The target was primosomal replication protein N from Ferrimonas: MSSVNRLVLTGTVPRAPKTLTGINGVPHSYFLLEHRSMQMEAGHKRPVYCKIQVVLSGHDTQPLLRYLELGCNITVAGFVGWQQGRDGQSKLVLHADTIEPIC

The starting antibody Fv, numbered sequentially along its heavy (H:) and light (L:) chains, was: VH: EVQLVQSGAEVKKPGASVKVSCKASGYTFTKFGIHWVRQAPGQGLEWIGGINPKPRYTKYRQKFQGRVTMTADTSTSTVYMELSSLRSEDTAVYYCARPLYDEENKIIIYDLGVWGQGTLVTVSS VL: DVQVTQSPSSLSASVGDRVTITCRSSQSLTDGWDYKYLSWYLHKPGKAPQLLIYEGSNRASGVPDRFSGSGSGTDFTLTISSLQPEDFATYYCMQYYEFPYTFGQGTKVEIK

Co-folded model of the target and the binder:
Amino acid sequence: MSSVNRLVLTGTVPRAPKTLTGINGVPHSYFLLEHRSMQMEAGHKRPVYCKIQVVLSGHDTQPLLRYLELGCNITVAGFVGWQQGRDGQSKLVLHADTIEPIC
Amino acid sequence: EVQLVQSGAEVKKPGASVKVSCKASGYTFTKFGIHWVRQAPGQGLEWIGGINPKPRYTKYRQKFQGRVTMTADTSTSTVYMELSSLRSEDTAVYYCARPLYDEENKIIIYDLGVWGQGTLVTVSS
Amino acid sequence: DVQVTQSPSSLSASVGDRVTITCRSSQSLTDGWDYKYLSWYLHKPGKAPQLLIYEGSNRASGVPDRFSGSGSGTDFTLTISSLQPEDFATYYCMQYYEFPYTFGQGTKVEIK
């Protein structure tokens, strides 16, 4: 790919992931990542809060799920894409390939 | 077969500490966290906290913060829960438990699917 | 903390009866994918708790078909369609939507 699409975000996982297995046997694990930080913007220090839906897809990512239990702080990296949820609302989803615990 | 086998019953005096062990077998120990739940006589079930063996980290229910310590020994696949400054109301059966694993679909369900047999801790004068 | 409350606290029933136990939470336990963070347990004196239902409605392996779970949001139900002698026990719901995990106060099912 020639275009850059990379998001790195640190946060906590407030509730257990949901794993769905497709008919081809590929697992997809969904979880919410909550982020809180202090950031500099236009010369001002401000608190920042956000939530993003994360998906871990494929067998190679399943070992990373062990970092999600008990609400440990993690850093997640991957690419972002737009996805329509069950409630009909579109949301930004982080398609993760990397999780690093910072507990 | 997945099993959680706990240490035997304990009798302690107020002010003492107790350390209960929970030995896991039949699965990859570092793949799951271990949670602790207790039941005092005549009471319901109460979640105490949990530990992830690797990477090691813990979460405790607020009322136990400062009195409970959970540790894990990956070489023996054993988790320990130590509760200090014991009081009579700490008399309970203490259970360790692990998330459910759905073998058919190869997924982890993050509730409490596998339980140890329980350890009675009695705190009396 | 999320509070979960069971109803009734106890009941008397005969073998073969249909039994319904409800669990009501202080906030929704259902997410945007209809994932339900609610489990049901059976507990007998001297034994470890036994998982019956997870994710609100999924029967754990080895649990008889007479046990079923339903509900969403804040209201969940455990149903035993035809009570058997081994079903006389205390039943608990548990939410795992957020820490700390919390249990209902229990429902004791006794022989009539």
């Amino acid at each position: 790919m020639s275009s850059v699409n990379r998001l790195v975000l640190t946060g906590t996982v407030p509730r257990a992931p949901k794993t769905l297995t497709g008919i081809n046997g590929v697992p997809h694990s969904y979880f919410l990542l909550e982020h809180r930080s202090m950031q500099m913007e236009a010369g001002h220090k401000r608190p920042v809060y956000c939530k993003i839906q994360v998906v871990l897809s494929g067998h190679d990512t399943q070992p990373l799920l062990r970092y999600l239990e008990l609400g440990c702080n993690i850093t997640v990296a991957g690419f972002v894409g737009w996805q329509q949820g069950r409630d009909g609302q579109s949301k930004l989803v982080l398609h993760a390939d990397t999780i690093e615990p910072i507990c | 077969e997945v099993q959680l086998v706990q240490s035997g019953a304990e009798v302690k005096k107020p002010g003492a500490s107790v350390k209960v062990s929970c030995k896991a077998s039949g699965y990859t120990f570092t793949k799951f966290g271990i949670h602790w739940v207790r039941q005092a006589p005549g009471q319901g079930l109460e979640w105490i906290g949990g530990i992830n063996p690797k990477p090691r980290y813990t979460k405790y229910r607020q009322k136990f913060q400062g009195r409970v310590t959970m540790t894990a020994d990956t070489s023996t696949s054993t988790v320990y829960m130590e509760l200090s400054s014991l009081r009579s109301e700490d008399t309970a059966v203490y259970y360790c438990a692990r998330p459910l694993y759905d073998e058919e679909n190869k997924i982890i369900i993050y509730d409490l699917g596998v339980w140890g047999q329980g350890t009675l801790v009695t705190v009396s004068s | 903390d999320v509070q979960v409350t069971q109803s009734p606290s106890s009941l008397s029933a005969s073998v073969g009866d249909r039994v319904t136990i409800t669990c009501r939470s202080s906030q929704s336990l259902t997410d945007g994918w209809d994932y339900k963070y609610l489990s049901w347990y059976l507990h007998k004196p001297g034994k470890a708790p036994q998982l019956l239902i997870y994710e609100g409605s999924n029967r754990a392996s080895g649990v008889p078909d007479r046990f079923s779970g339903s509900g969403s949001g804040t209201d969940f139900t455990l149903t035993i369609s035809s009570l058997q002698p081994e079903d006389f026990a205390t039943y608990y719901c548990m939410q795992y939507y957020e820490f700390p995990y919390t249990f209902g106060q229990g429902t004791k099912v006794e022989i009539k």

All structures and outcomes here were computed, not measured.

The variant pairing H:Asn52Asp with L:Tyr35Phe was predicted to be strongly affinity-enhancing. In CDR-L1, the tyrosine had touched only target Lys18, whereas phenylalanine also reached target Leu20 and Tyr30, a patch that plausibly suited a less polar ring. In CDR-H2, aspartate gave up the asparagine's hydrogen bond to the backbone of target Arg66. Neither swap could be credited alone, and both entered the baseline, the best design so far.

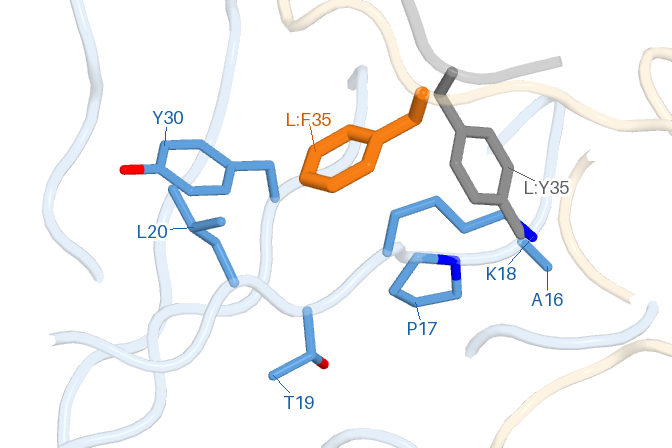
L:Tyr35Phe is shown with the old side chain gray, the new one orange, and target residues including Lys18, Leu20 and Tyr30 blue. Throughout, dashed lines are the polar contacts of just the one model drawn; the discussion ignores those that don't recur across predictions.

L:Gly32Phe, applied to this baseline, yielded a tighter predicted binder. Glycine had only grazed the target, while the ring lay against target Gln53, Gly85 and Lys91, and its backbone hydrogen-bonded to that of target Arg86. The swap probably filled unused space, and it was carried forward.

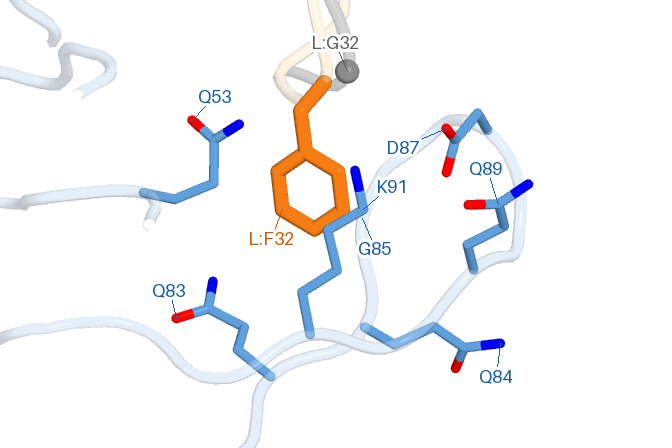
L:Gly32Phe is shown with target Gln53, Gly85 and Lys91.

The next swaps were H:His35Pro and H:Asn105Ser, and the computed outcome for binding was a steep decline. Proline lost the histidine's hydrogen bond to target Glu69 and may also have distorted the backbone. Serine lost only a faint contact with target Thr21, making proline the likelier, though unproven, cause. Neither was kept.

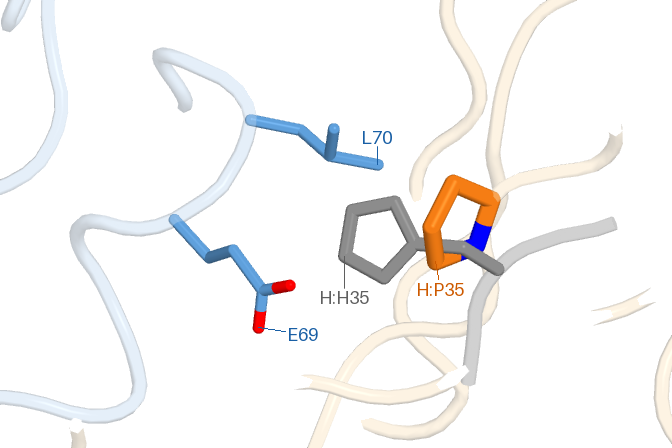
H:His35Pro is shown with target Glu69 and Leu70.

The variant combining H:Ile107Val and L:Tyr37Phe was modelled as affinity-preserving. Valine met target Thr19 as isoleucine had. Phenylalanine stayed against target Arg15 but lost contact with target Lys18 and a hydrogen bond to the backbone of target Ala16, suggesting that the hydroxyl was dispensable. The baseline stood.

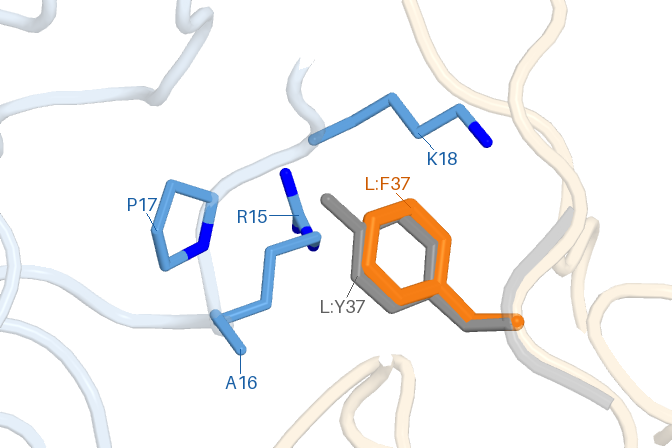
L:Tyr37Phe appears beside target Arg15, Ala16 and Lys18.

H:Pro55Ile yielded a binder predicted to match the baseline. Both side chains rested on target Tyr67, and isoleucine also reached target Cys103. Meanwhile, H:Lys54 came against target Arg66, where like charges may have offset the added packing. The swap was not adopted here.

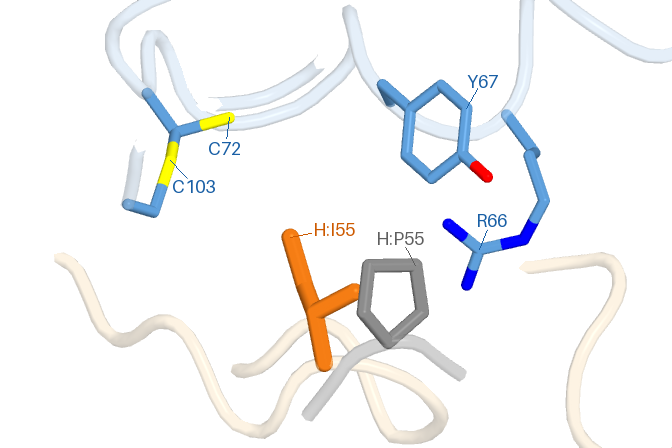
H:Pro55Ile appears beside target Arg66, Tyr67 and Cys103.

H:Gly33Arg and L:Tyr37His were introduced together, and predicted binding fell sharply. The glycine's backbone had hydrogen-bonded to target Glu69, and the tyrosine had lain along target Arg15 and Lys18. The variant could not be placed reliably on the target, so crowding by the bulky arginine remained only a guess. Both swaps were dropped.

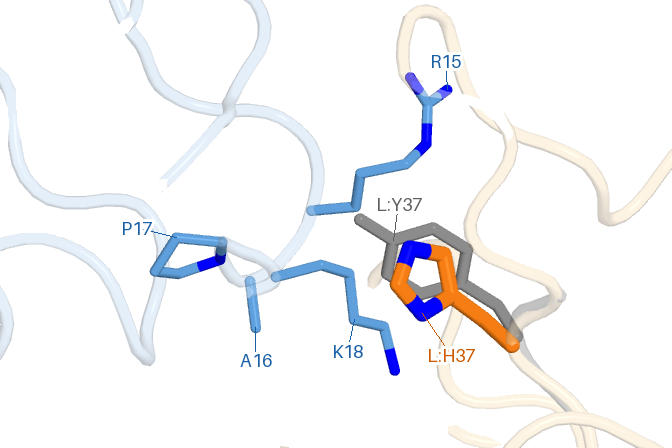
L:Tyr37His is overlaid on the baseline pose, near target Arg15, Ala16 and Lys18.

The variant carrying H:Pro99Asp and L:Phe35Glu was predicted to be strongly affinity-lowering. Its position on the target was uncertain, leaving only the old contacts as clues. Aspartate might have been repelled by target Glu69, which proline had skimmed, while glutamate removed the ring that had covered target Lys18, Leu20 and Tyr30. The baseline was retained.

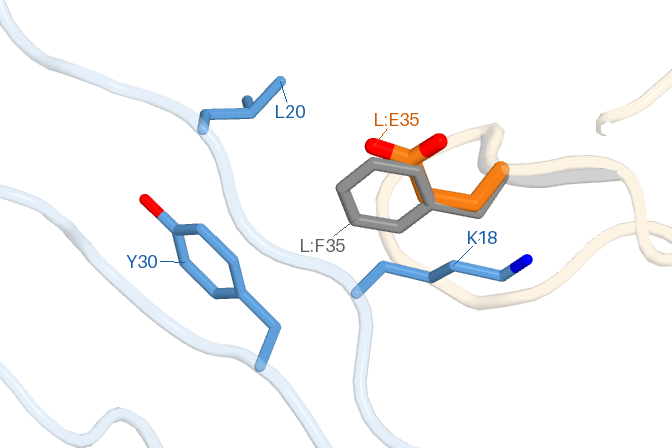
L:Phe35Glu is overlaid on the baseline pose, near target Lys18, Leu20 and Tyr30.

H:Tyr110Phe and L:Tyr37His, applied together, yielded a much looser binder in the prediction. Phenylalanine preserved the packing against target Ala16, Pro17 and Glu69. Histidine kept the bond to the backbone of target Ala16, but both it and L:Tyr96 lost touch with target Lys18. L:Tyr97 also lost a hydrogen bond to target Arg15, and H:Asp52 neared the like charge of target Glu69. These small shifts may have added up, but did not single out either swap. Neither was retained.

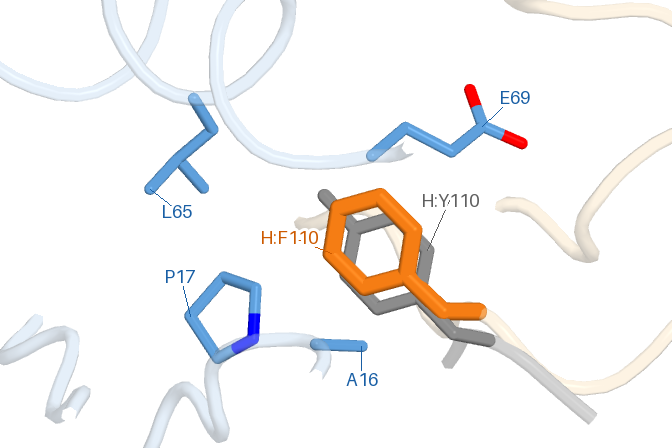
H:Tyr110Phe is drawn with target Ala16, Pro17, Leu65 and Glu69.

A single swap, L:Glu55Thr, was made in CDR-L2, and the outcome was a large drop in modelled binding. Glutamate had formed a salt bridge with target Lys18, whereas the shorter, neutral threonine made no lasting contact. The charge pair appeared important, and glutamate stayed.

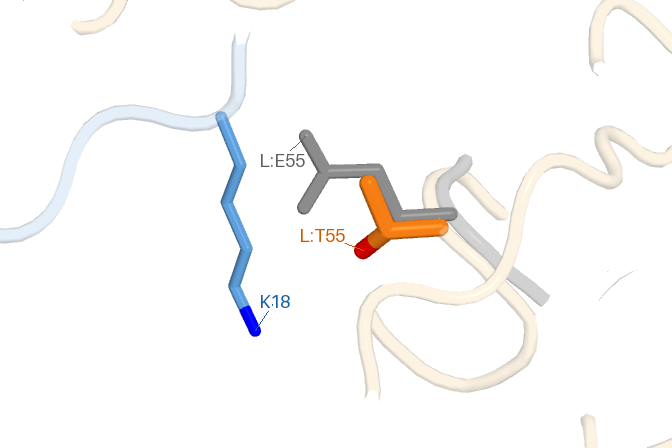
L:Glu55Thr is drawn with target Lys18.

Variant L:Trp33Gln was computed to be affinity-preserving. Tryptophan had spread over target Tyr30, Gln53, Gln83 and Val93. Glutamine instead touched target Tyr30 and Gly85 and formed hydrogen bonds with target Tyr30 and Arg86. Polar bonds apparently made up for the lost surface, and the baseline was unchanged.

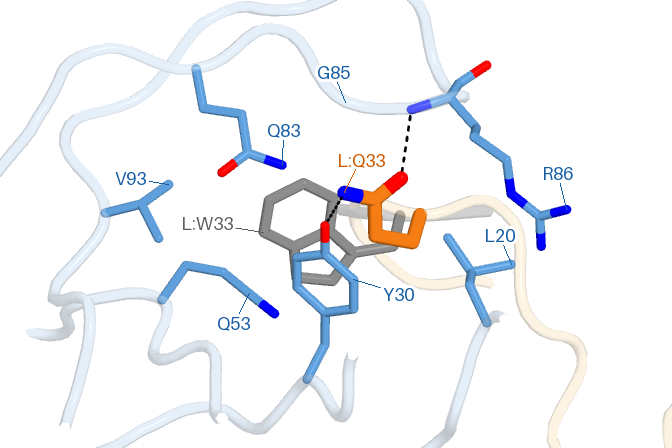
L:Trp33Gln is shown among target Tyr30, Gln53, Arg86 and Val93.

H:Gly33Ser and H:Pro55Ile, applied to the baseline, yielded a binder expected to hold more tightly. Serine hydrogen-bonded to target Glu69 through its side chain, where glycine had used its backbone. Isoleucine kept proline's contact with target Tyr67, and H:Tyr57 gained a bond to the backbone of target Gly71. Because H:Pro55Ile alone had been neutral, the gain probably came from serine, alone or in concert with isoleucine. Both joined the baseline.

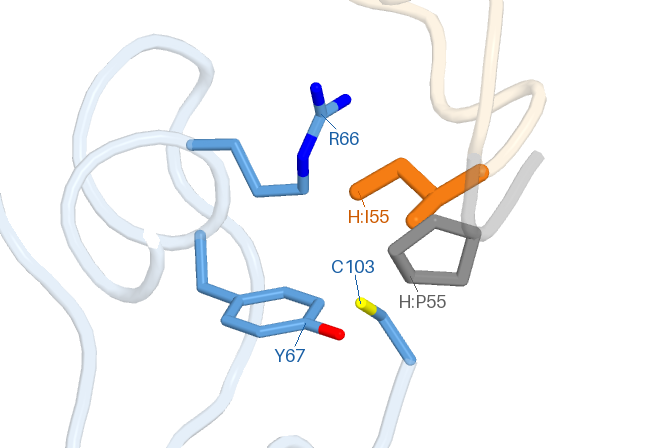
H:Pro55Ile is shown among target Arg66, Tyr67 and Cys103.

The swap L:Phe32Thr followed, and the predicted outcome for binding was a decline. Threonine hydrogen-bonded to target Gln53 but gave up the ring's packing against target Gln53, Gly85 and Lys91. Like glycine earlier, it was probably too small for this site, so phenylalanine remained.

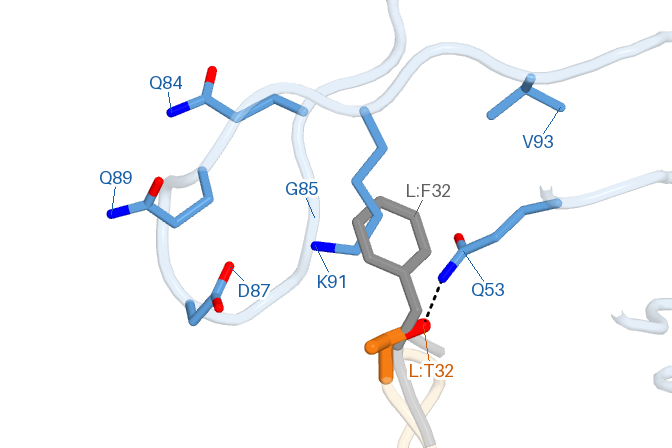
L:Phe32Thr appears with target Gln53, Gly85 and Lys91.

Variant L:Glu55Arg was modelled as strongly affinity-lowering. Arginine still touched target Lys18 and added a hydrogen bond to the backbone of target Thr19, but it replaced the salt bridge with adjacent positive charges. Together with the threonine result, this implied a need for negative charge rather than mere reach. The swap was discarded.

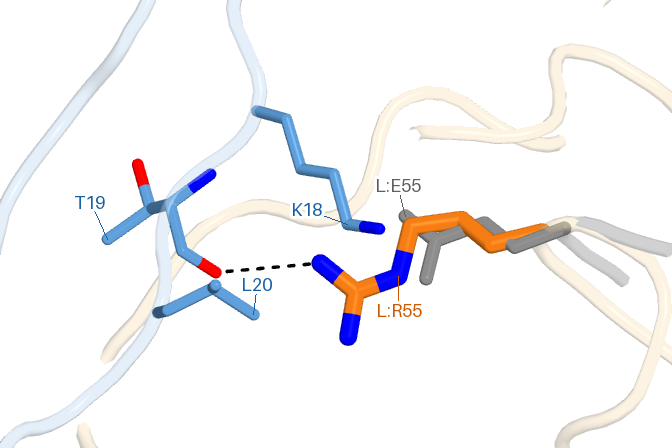
L:Glu55Arg appears with target Lys18, Thr19 and Leu20.

L:Trp33Asp and L:Tyr97Glu together yielded a far looser predicted binder. Aspartate formed a salt bridge with target Lys18, and glutamate formed one with target Arg15 in place of the tyrosine's hydrogen bonds. However, the tryptophan's broad packing vanished, and L:Phe35 parted from target Leu20 and Tyr30. The new charge pairs seemingly could not repay those losses, and the baseline stood.

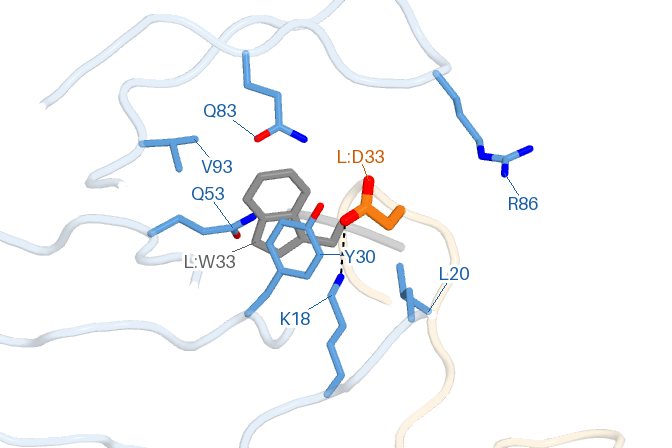
L:Trp33Asp is drawn near target Lys18, Tyr30, Gln53 and Val93.

The swaps H:Gly50Phe and L:Tyr96Glu were made together, and computed binding declined steeply. Phenylalanine pressed against target Leu70, which glycine had scarcely reached, while H:Lys59 lost that contact and H:Ser33 lost its bond to target Glu69. Glutamate traded the tyrosine's packing and hydrogen bond with target Lys18 for a salt bridge. Crowding by the new ring, loss of the old one, or both could have been responsible. Neither swap was kept.

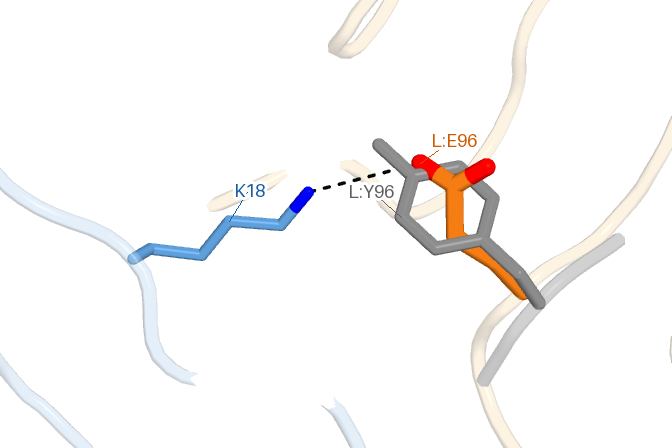
L:Tyr96Glu is drawn near target Lys18.

The best design overall carried H:Gly33Ser, H:Asn52Asp, H:Pro55Ile, L:Gly32Phe and L:Tyr35Phe. It had a confidently modelled interface and was predicted to bind far better than the start.

Its sequence was: VH: EVQLVQSGAEVKKPGASVKVSCKASGYTFTKFSIHWVRQAPGQGLEWIGGIDPKIRYTKYRQKFQGRVTMTADTSTSTVYMELSSLRSEDTAVYYCARPLYDEENKIIIYDLGVWGQGTLVTVSS VL: DVQVTQSPSSLSASVGDRVTITCRSSQSLTDFWDFKYLSWYLHKPGKAPQLLIYEGSNRASGVPDRFSGSGSGTDFTLTISSLQPEDFATYYCMQYYEFPYTFGQGTKVEIK

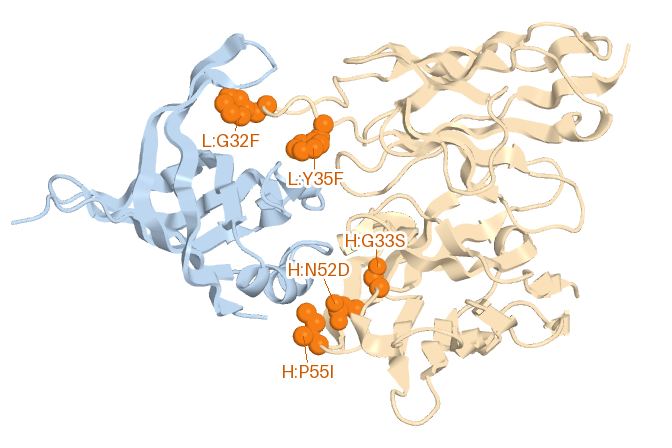
The whole final complex is shown with the target pale blue, the binder pale orange, and side chains that differ from the start as orange spheres.

On the light chain, the predictions favored aromatic packing around a well-placed negative charge. L:Glu55 paired with target Lys18, L:Phe35 covered target Leu20 and Tyr30, and L:Phe32 filled the space by target Gln53, Gly85 and Lys91. L:Tyr37, L:Tyr96 and L:Tyr97 lined target Arg15 and Lys18. Phenylalanine was tolerated in place of L:Tyr37, as was glutamine in place of L:Trp33.

On the heavy chain, they favored compact hydrogen-bond donors, H:Ser33 and H:His35, facing target Glu69. H:Tyr57 and H:Tyr110 supplied rings against the target's loops, H:Asp52 paired with target Arg66 in the final model, and either proline or isoleucine served against target Tyr67.

The predictions argued against removing or reversing the charge of L:Glu55 and against shrinking L:Phe32. Less certainly, since these swaps came in pairs, they disfavored bulky residues or proline facing target Glu69 and Leu70, histidine in place of L:Tyr37, and trading interface rings for acidic side chains, even where a new salt bridge formed.